# Side-chain swaps in a minibinder against an HPr domain

The site on this HPr domain-containing protein from Planctomycetota posed a mixed chemical problem. Leucines and an alanine lay beside aspartates, an arginine and neutral polar groups, so a binder had to cover nonpolar surface while accommodating neighbors that normally interact with water.

Target sequence: MAGSEPKVTRTVVVNNCEGVHARAATLIAELVRRFDSRVKLANHSDRVEGTDVLQILSLGAAQGEELVIEATGHDAEKVLEALARLFADSFAEN

Starting minibinder, 83 residues: SSDDEDIRIFRLIVKRFEKAIDEGDEETAKKALRAFRNVLKDFKKKNSDDNDDLIKFLKKIFKKLKKRFEKKFGDKEKKKDDD

Co-folded model of the target and the binder:
């Protein structure tokens, strides 16, 4: 039964000193593309598509800032866990 | 080095900006400008002692993108007259 499309959210913190820069944005988009769920990232001002590097970069997320990750779809919790790990690992930097 | 990634991203942003201008997609064009500014700020921070000519070139590109944005979208009247 694939009729339910749960929407789940998770708050992550940008821990790396360089913030969500070009490489981080690329890693986020590449990770999200591996899942079927639709993912958005949000700060106070904007909500952007998690598959779109340009939109992710437009957020200007810096160290210490929180982002809300929203996922909708059958693997939504899996993609949120993967993204939470990516943010916690500081995009495999430092 | 992350410099190669930054250069690739600048090219991506310009390409996306130009497509947005052609399509009249103001929101995407605006986000492209913000993305360019953010990446340029990071690039300048990493390269403050090098590549002054490249940074000057990127600043000129940014000014041109802003000018194209204003020309495409900034001339429209935002206020409506009811009568």
């Amino acid at each position: 039964m694939a009729g339910s499309e749960p929407k789940v959210t998770r708050t992550v913190v940008v821990n790396n000193c360089e913030g969500v820069h070009a490489r981080a944005a690329t890693l986020i988009a590449e990770l999200v593309r591996r899942f079927d769920s639709r993912v958005k990232l949000a700060n106070h001002s904007d909500r952007v598509e998690g598959t779109d590097v340009l939109q992710i970069l437009s957020l200007g997320a810096a160290q210490g800032e929180e982002l809300v990750i929203e996922a909708t779809g059958h693997d939504a919790e899996k993609v949120l866990e993967a993204l939470a790990r990516l943010f916690a690992d500081s995009f495999a930097e430092n | 080095s992350s410099d190669d990634e930054d250069i690739r991203i600048f090219r991506l942003i310009v390409k996306r900006f130009e497509k947005a201008i052609d399509e009249g997609d103001e929101e995407t064009a605006k986000k492209a400008l913000r993305a360019f500014r953010n990446v340029l700020k990071d690039f300048k921070k990493k390269n403050s002692d090098d590549n002054d000519d490249l940074i000057k070139f990127l600043k000129k590109i940014f000014k041109k993108l802003k000018k194209r944005f204003e020309k495409k979208f900034g001339d429209k009247e935002k206020k409506k007259d009811d009568d």

At the start, the binder's first helix touched target Ala22, Arg23, Asp52 and Leu54, while its second met Asp46, Leu54, Gln55, Leu57 and Ser58. Each candidate was made from the best design so far and compared with it. All structures and effects were computed, and none was measured experimentally.

## 1. E5Q + T28I

The predicted outcome of E5Q + T28I was no real change in binding. Binder Glu5 had rested against target Ala22 and Arg23, whereas Gln5 made no lasting contact. Binder Thr28 had only grazed target Leu54; Ile28 leaned on target Gln55, and binder Ile13 also reached Leu54. Gains and losses may have cancelled, and neither swap was kept.

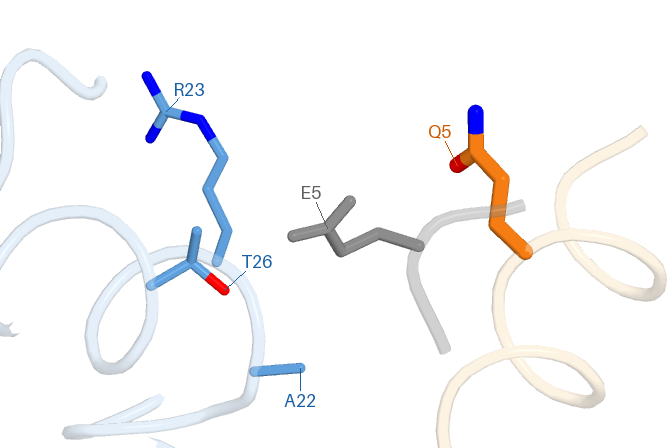
E5Q is shown with the old side chain in gray, the new one in orange and target Ala22, Arg23 and Thr26 in blue. The close-ups each come from a single predicted structure, whose polar contacts are dashed; the text follows the consensus of the predictions, so the two can differ.

## 2. E5A

For E5A, the predicted affinity was lower than that of the best design so far. Alanine lost the contacts of binder Glu5 with target Ala22 and Arg23, probably because a methyl group could not span the gap. The starting design remained in place.

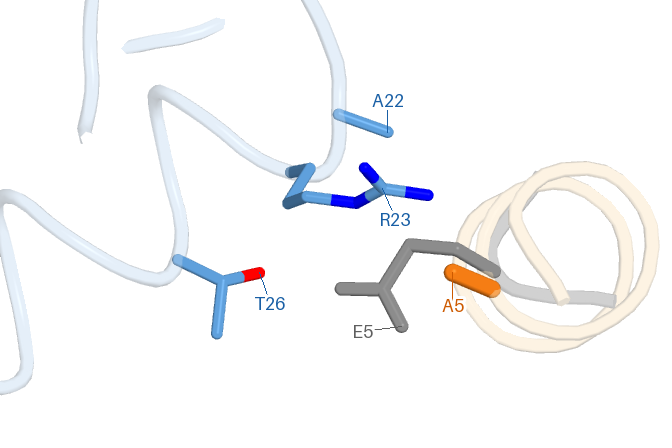
E5A is shown beside target Ala22, Arg23 and Thr26.

## 3. K31R

K31R was predicted to give a better binder. In the second helix, Arg31 preserved the lysine's packing against target Gln55 and Ser58, and added a salt bridge to Asp46 and a hydrogen bond to Ser58. Binder Ile13 also met target Leu54. Arginine's longer reach and broad, hydrogen-donating guanidinium group probably suited this acidic, polar patch. The swap was carried forward.

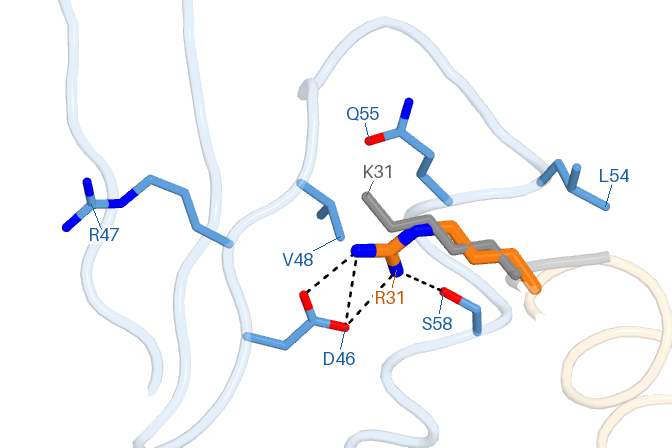
K31R is shown with nearby target residues, including Asp46, Gln55 and Ser58.

## 4. I13V + V39Y

Versus the best design so far, I13V + V39Y was predicted to bind far worse. Binder Val13 still touched target Leu54, and Tyr39 added target Ala22 to the valine's contact with Leu57. Elsewhere, binder Ala32 left Leu54, binder Glu27 approached the like-charged target Asp46, and binder Arg31 exchanged its hydrogen bond to target Ser58 for one to the Arg47 backbone. The bulky tyrosine may have shifted the second helix, but its effect was not isolated. Both swaps were dropped.

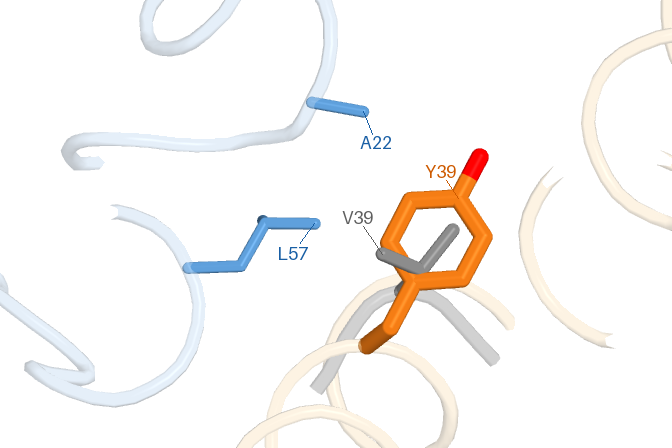
V39Y is shown with target Ala22 and Leu57.

## 5. E18K + T28E

With E18K + T28E, the modelled binder gripped the target better. Binder position 18 made no stable contact before or after. Glu28 replaced a threonine that had brushed target Leu54, and sat near target Asp52, normally an unfavorable pairing of charges. Binder Glu27 likewise neared target Asp46.

Binder Ala35 gained contact with Leu54, while binder Arg31 traded its hydrogen bond to target Ser58 for one to the Arg47 backbone. That trade also occurred in candidate 4, and the contacts did not clearly explain the improvement. Both swaps were carried forward.

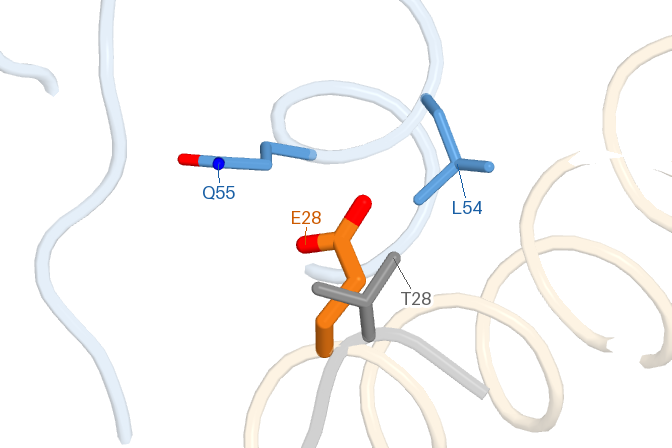
T28E is shown beside target Leu54 and Gln55.

## 6. R16D + D42E

The binder bearing R16D + D42E was expected to stick far worse than the best design so far, and it could not be placed reliably on the target. Binder Arg16 had formed a salt bridge with target Asp52 and lain against Leu54, while binder Asp42 had touched target His21. An aspartate at position 16 plausibly turned attraction into repulsion, although D42E may have contributed. Neither was kept.

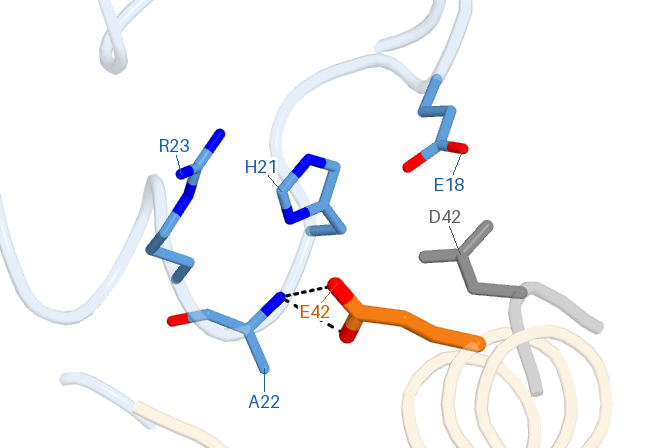
D42E is shown with target Glu18, His21, Ala22 and Arg23.

## 7. R31N

The computed outcome of R31N was a large loss of binding. Binder Arg31 had paired with target Asp46, hydrogen-bonded to Gln55 and the Arg47 backbone, and packed against Gln55 and Ser58. Asn31 merely skimmed target Leu54, Gln55 and Ser58. Polarity alone seemed insufficient without length and positive charge, and Arg31 stayed.

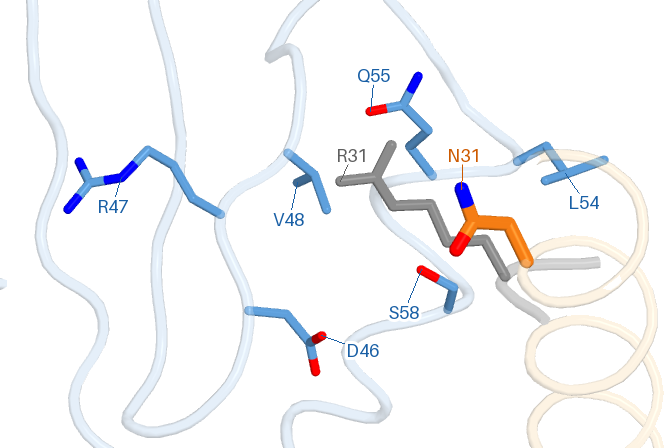
R31N is shown with nearby target residues, including Asp46, Arg47, Gln55 and Ser58.

## 8. E5N + R34D

For E5N + R34D, predicted affinity fell sharply, and no dependable binding position emerged. Binder Glu5 had only lightly touched target Ala22, Arg23 and Thr26. Binder Arg34, however, had made a salt bridge to target Asp46 and a hydrogen bond to the Ser58 backbone. Charge reversal beside Asp46 was the likelier cause, though the pair could not establish that. Both swaps were discarded.

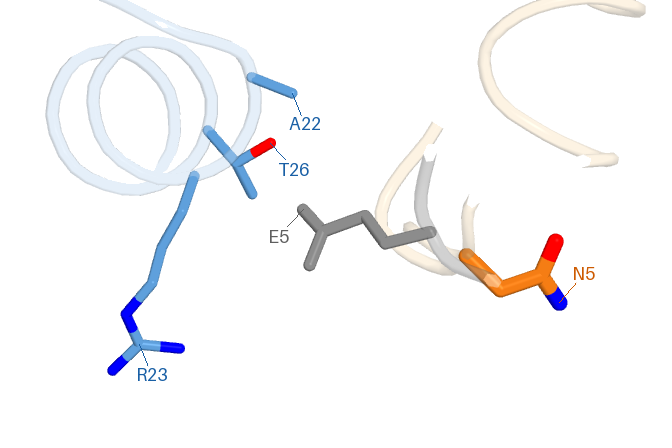
E5N is shown near target Ala22, Arg23 and Thr26, with the variant laid onto the earlier design's pose.

## 9. R16A

R16A was predicted to give a far poorer binder. Alanine removed the salt bridge to target Asp52 and scarcely reached Leu54, and a new hydrogen bond from binder Glu28 to target Gln55 did not compensate. This single swap suggested that the arginine did double duty, pairing its charged tip with the acid while its carbon chain covered the leucine. Arg16 was retained.

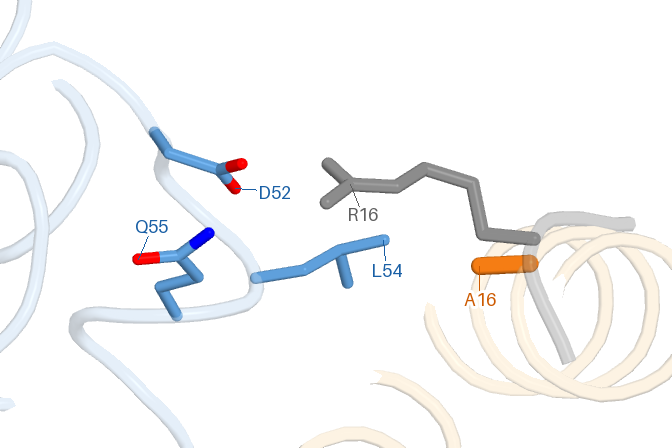
R16A is shown with target Asp52, Leu54 and Gln55.

## 10. A32M + A35Y

Versus the best design so far, A32M + A35Y was computed to bind far worse, leaving the arrangement of the complex uncertain. Binder Ala32 had sat against target Leu54, and Ala35 against target Leu54, Leu57 and Ser58. Where methyl groups already reached the target, larger side chains probably lacked room. Either swap could have been responsible, and neither was kept.

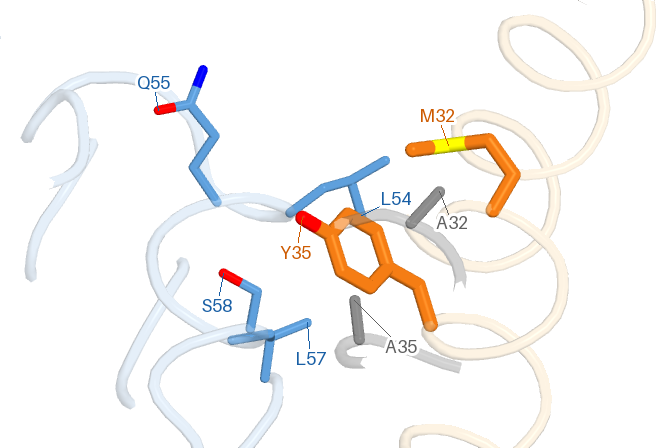
A32M + A35Y is shown with target Leu54, Gln55, Leu57 and Ser58.

## 11. E28L + A35S

With E28L + A35S, the predicted grip was far weaker, and the binder had no reliable placement. Leu28 removed a negative charge near target Asp52, but also replaced a residue from the successful pair in candidate 5. Ser35 introduced a hydroxyl where alanine had met target Leu54, Leu57 and Ser58. Burying that polar group beside leucines may have been costly, but the effects were not separated. The pair was dropped.

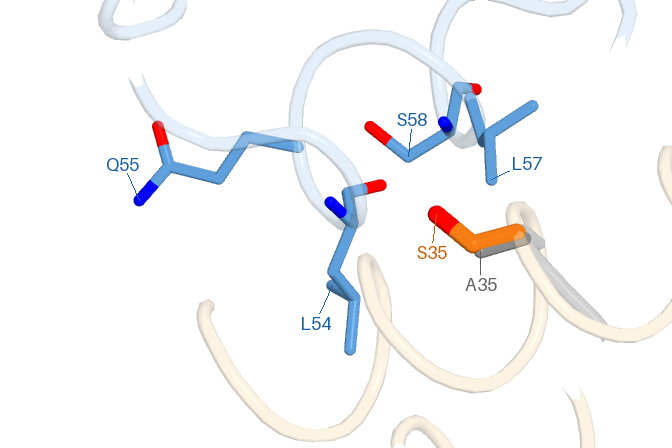
A35S is shown near target Leu54, Gln55, Leu57 and Ser58, with the variant laid onto the earlier design's pose.

## 12. R34Q

The binder bearing R34Q was expected to stick less well than the best design so far. Gln34 still lay against target Ser58, but lost the arginine's hydrogen bond to that residue's backbone and its salt bridge to Asp46. Binder Ile13 also left target Leu54. Although binder Glu27 and Glu28 no longer sat near the target's acids, the lost interactions apparently mattered more. Arg34 stayed.

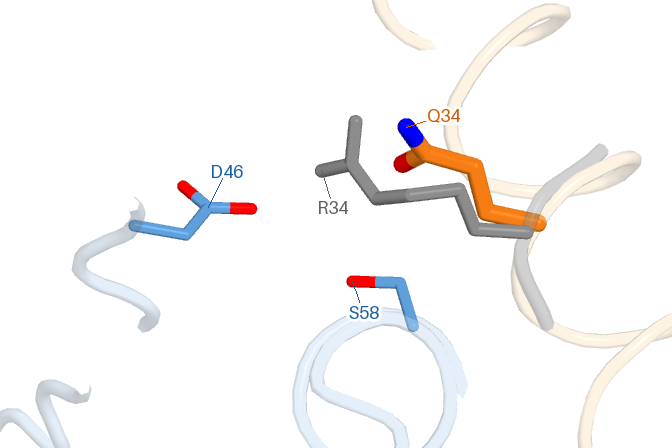
R34Q is shown beside target Asp46 and Ser58.

## 13. E5M + R16L

The predicted outcome of E5M + R16L was a large loss of binding, with no trustworthy model of the new contacts. Binder Glu5 had made only glancing contact, whereas Arg16 had engaged target Asp52 and Leu54. Leucine could offer nonpolar surface but no salt bridge. Together with R16A, this pointed to the missing arginine and said little about Met5. Neither swap was kept.

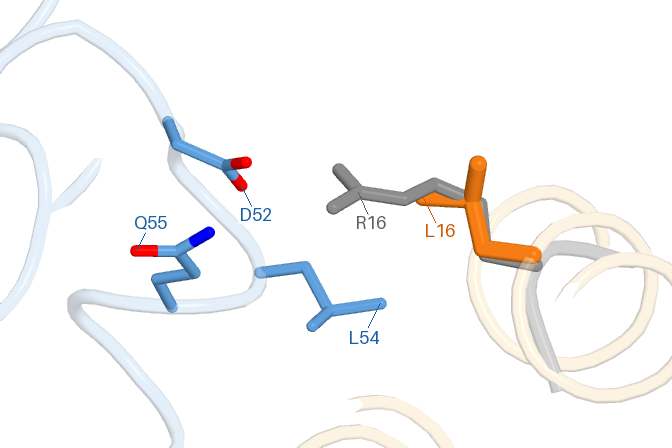
R16L is shown with target Asp52, Leu54 and Gln55.

## 14. E5L + I13A

For E5L + I13A, predicted affinity rose above that of the best design so far. Binder Leu5 settled against target Ala22 and Arg23, which Glu5 had only brushed, and binder Ala13 preserved the isoleucine's contact with target Leu54. Binder Ile9 gained target Leu57 and binder Leu12 gained Leu54, although binder Ala32 lost it.

Leucine may have suited the alanine and the arginine's carbon chain, while the smaller residue at position 13 may have let the first helix sit closer. Neither swap could be credited alone, and both were carried forward.

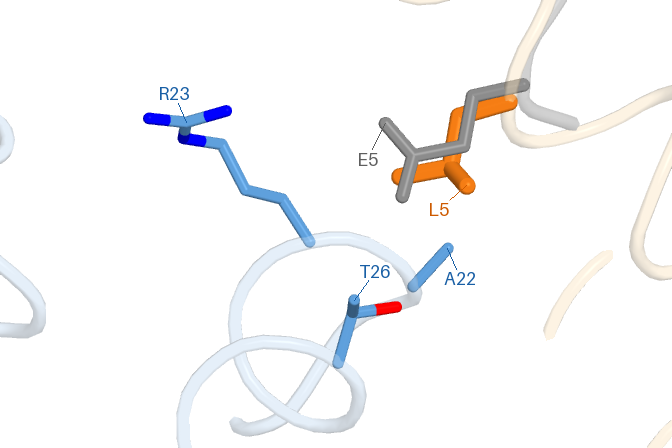
E5L is shown beside target Ala22, Arg23 and Thr26.

## 15. L5W + I9V

L5W + I9V was predicted to give a poorer binder. Trp5 kept the leucine's contacts with target Ala22 and Arg23 and added Thr26. The shorter binder Val9 held target Leu57 but lost Ala22, and binder Ala13 left target Leu54. The ring's added reach apparently did not offset the thinner packing along the helix, and the pair was discarded.

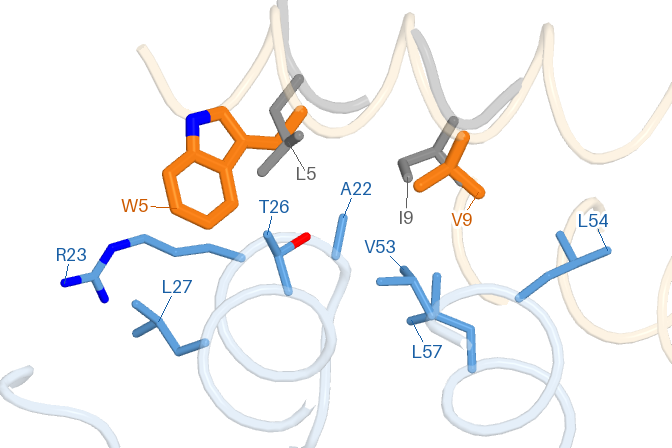
L5W + I9V is shown with nearby target residues, including Ala22, Arg23, Thr26, Leu54 and Leu57.

## 16. R8F

Versus the best design so far, R8F was computed to bind about equally well. Neither arginine nor phenylalanine at binder position 8 touched the target consistently, which probably explained why so different a side chain mattered so little. The swap was not adopted.

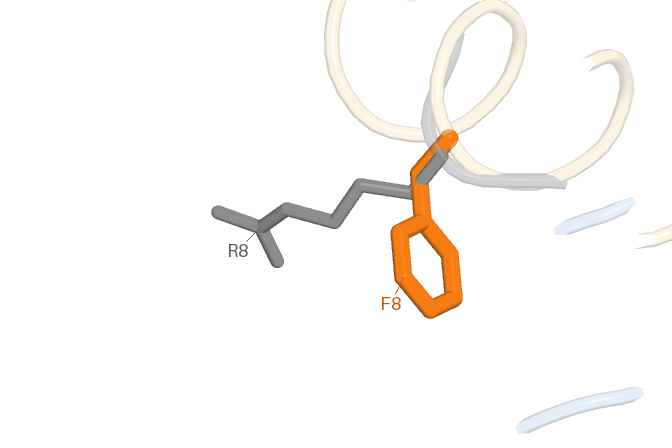
R8F is shown with no target residue close enough to be drawn.

## 17. I9F + E27W

With I9F + E27W, the modelled grip was far weaker. Binder Phe9 kept the isoleucine's contacts with target Ala22 and Leu57 and added Val53. Binder Trp27 rested on target Asp46, replacing a like-charge pairing. These seemingly favorable contacts did not explain the loss, although either ring may have crowded the interface. Neither swap was kept.

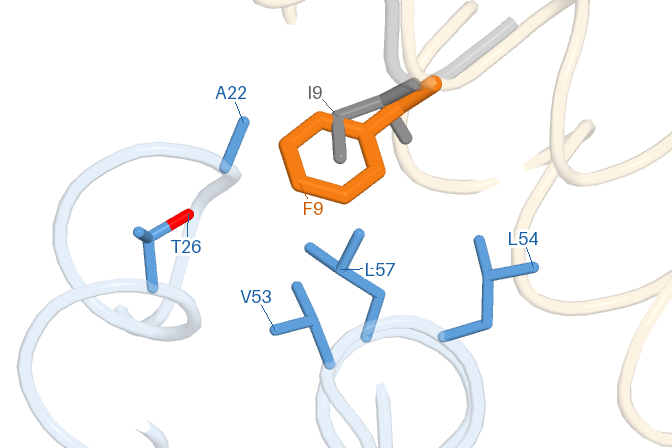
I9F is shown with target Ala22, Thr26, Val53, Leu54 and Leu57.

## The best design and what the predictions favored

The best design overall was candidate 14, which carried E5L + I13A + E18K + T28E + K31R. It was predicted to bind far better than the starting design, and its interface was modelled with confidence.

Final sequence: SSDDLDIRIFRLAVKRFKKAIDEGDEEEAKRALRAFRNVLKDFKKKNSDDNDDLIKFLKKIFKKLKKRFEKKFGDKEKKKDDD

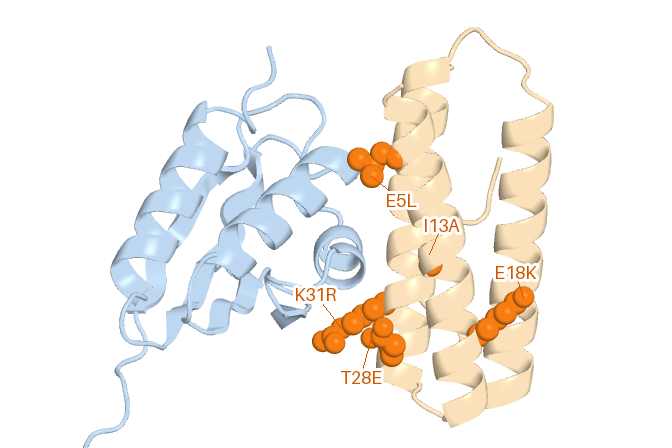
The final complex is shown with the target in pale blue, the binder in pale orange and the side chains that differ from the start as orange spheres.

The predictions favored long, positively charged side chains facing the target's acids: binder Arg16 at target Asp52, and binder Arg31 and Arg34 at target Asp46. Single swaps supported each arginine, and at position 31 it outperformed even lysine.

The favored design covered target Ala22, Leu54 and Leu57 with aliphatic side chains, namely binder Leu5, Ile9, Leu12, Ala13, Ala35 and Val39, while binder Asn38 hydrogen-bonded to the Leu57 backbone. These preferences were less certain, because most rested on paired swaps and positions 12 and 38 were never varied. Binder Glu27 and Glu28 were tolerated despite lying near target acids.

The predictions argued against neutralizing or reversing the interface arginines, and against trimming binder position 5 to alanine. More tentatively, they disfavored a bulky or polar residue at position 35 and aromatic rings within the contact surface. Overall, they favored a close-fitting face of small and medium nonpolar side chains, bordered by arginines that reached the target's aspartates.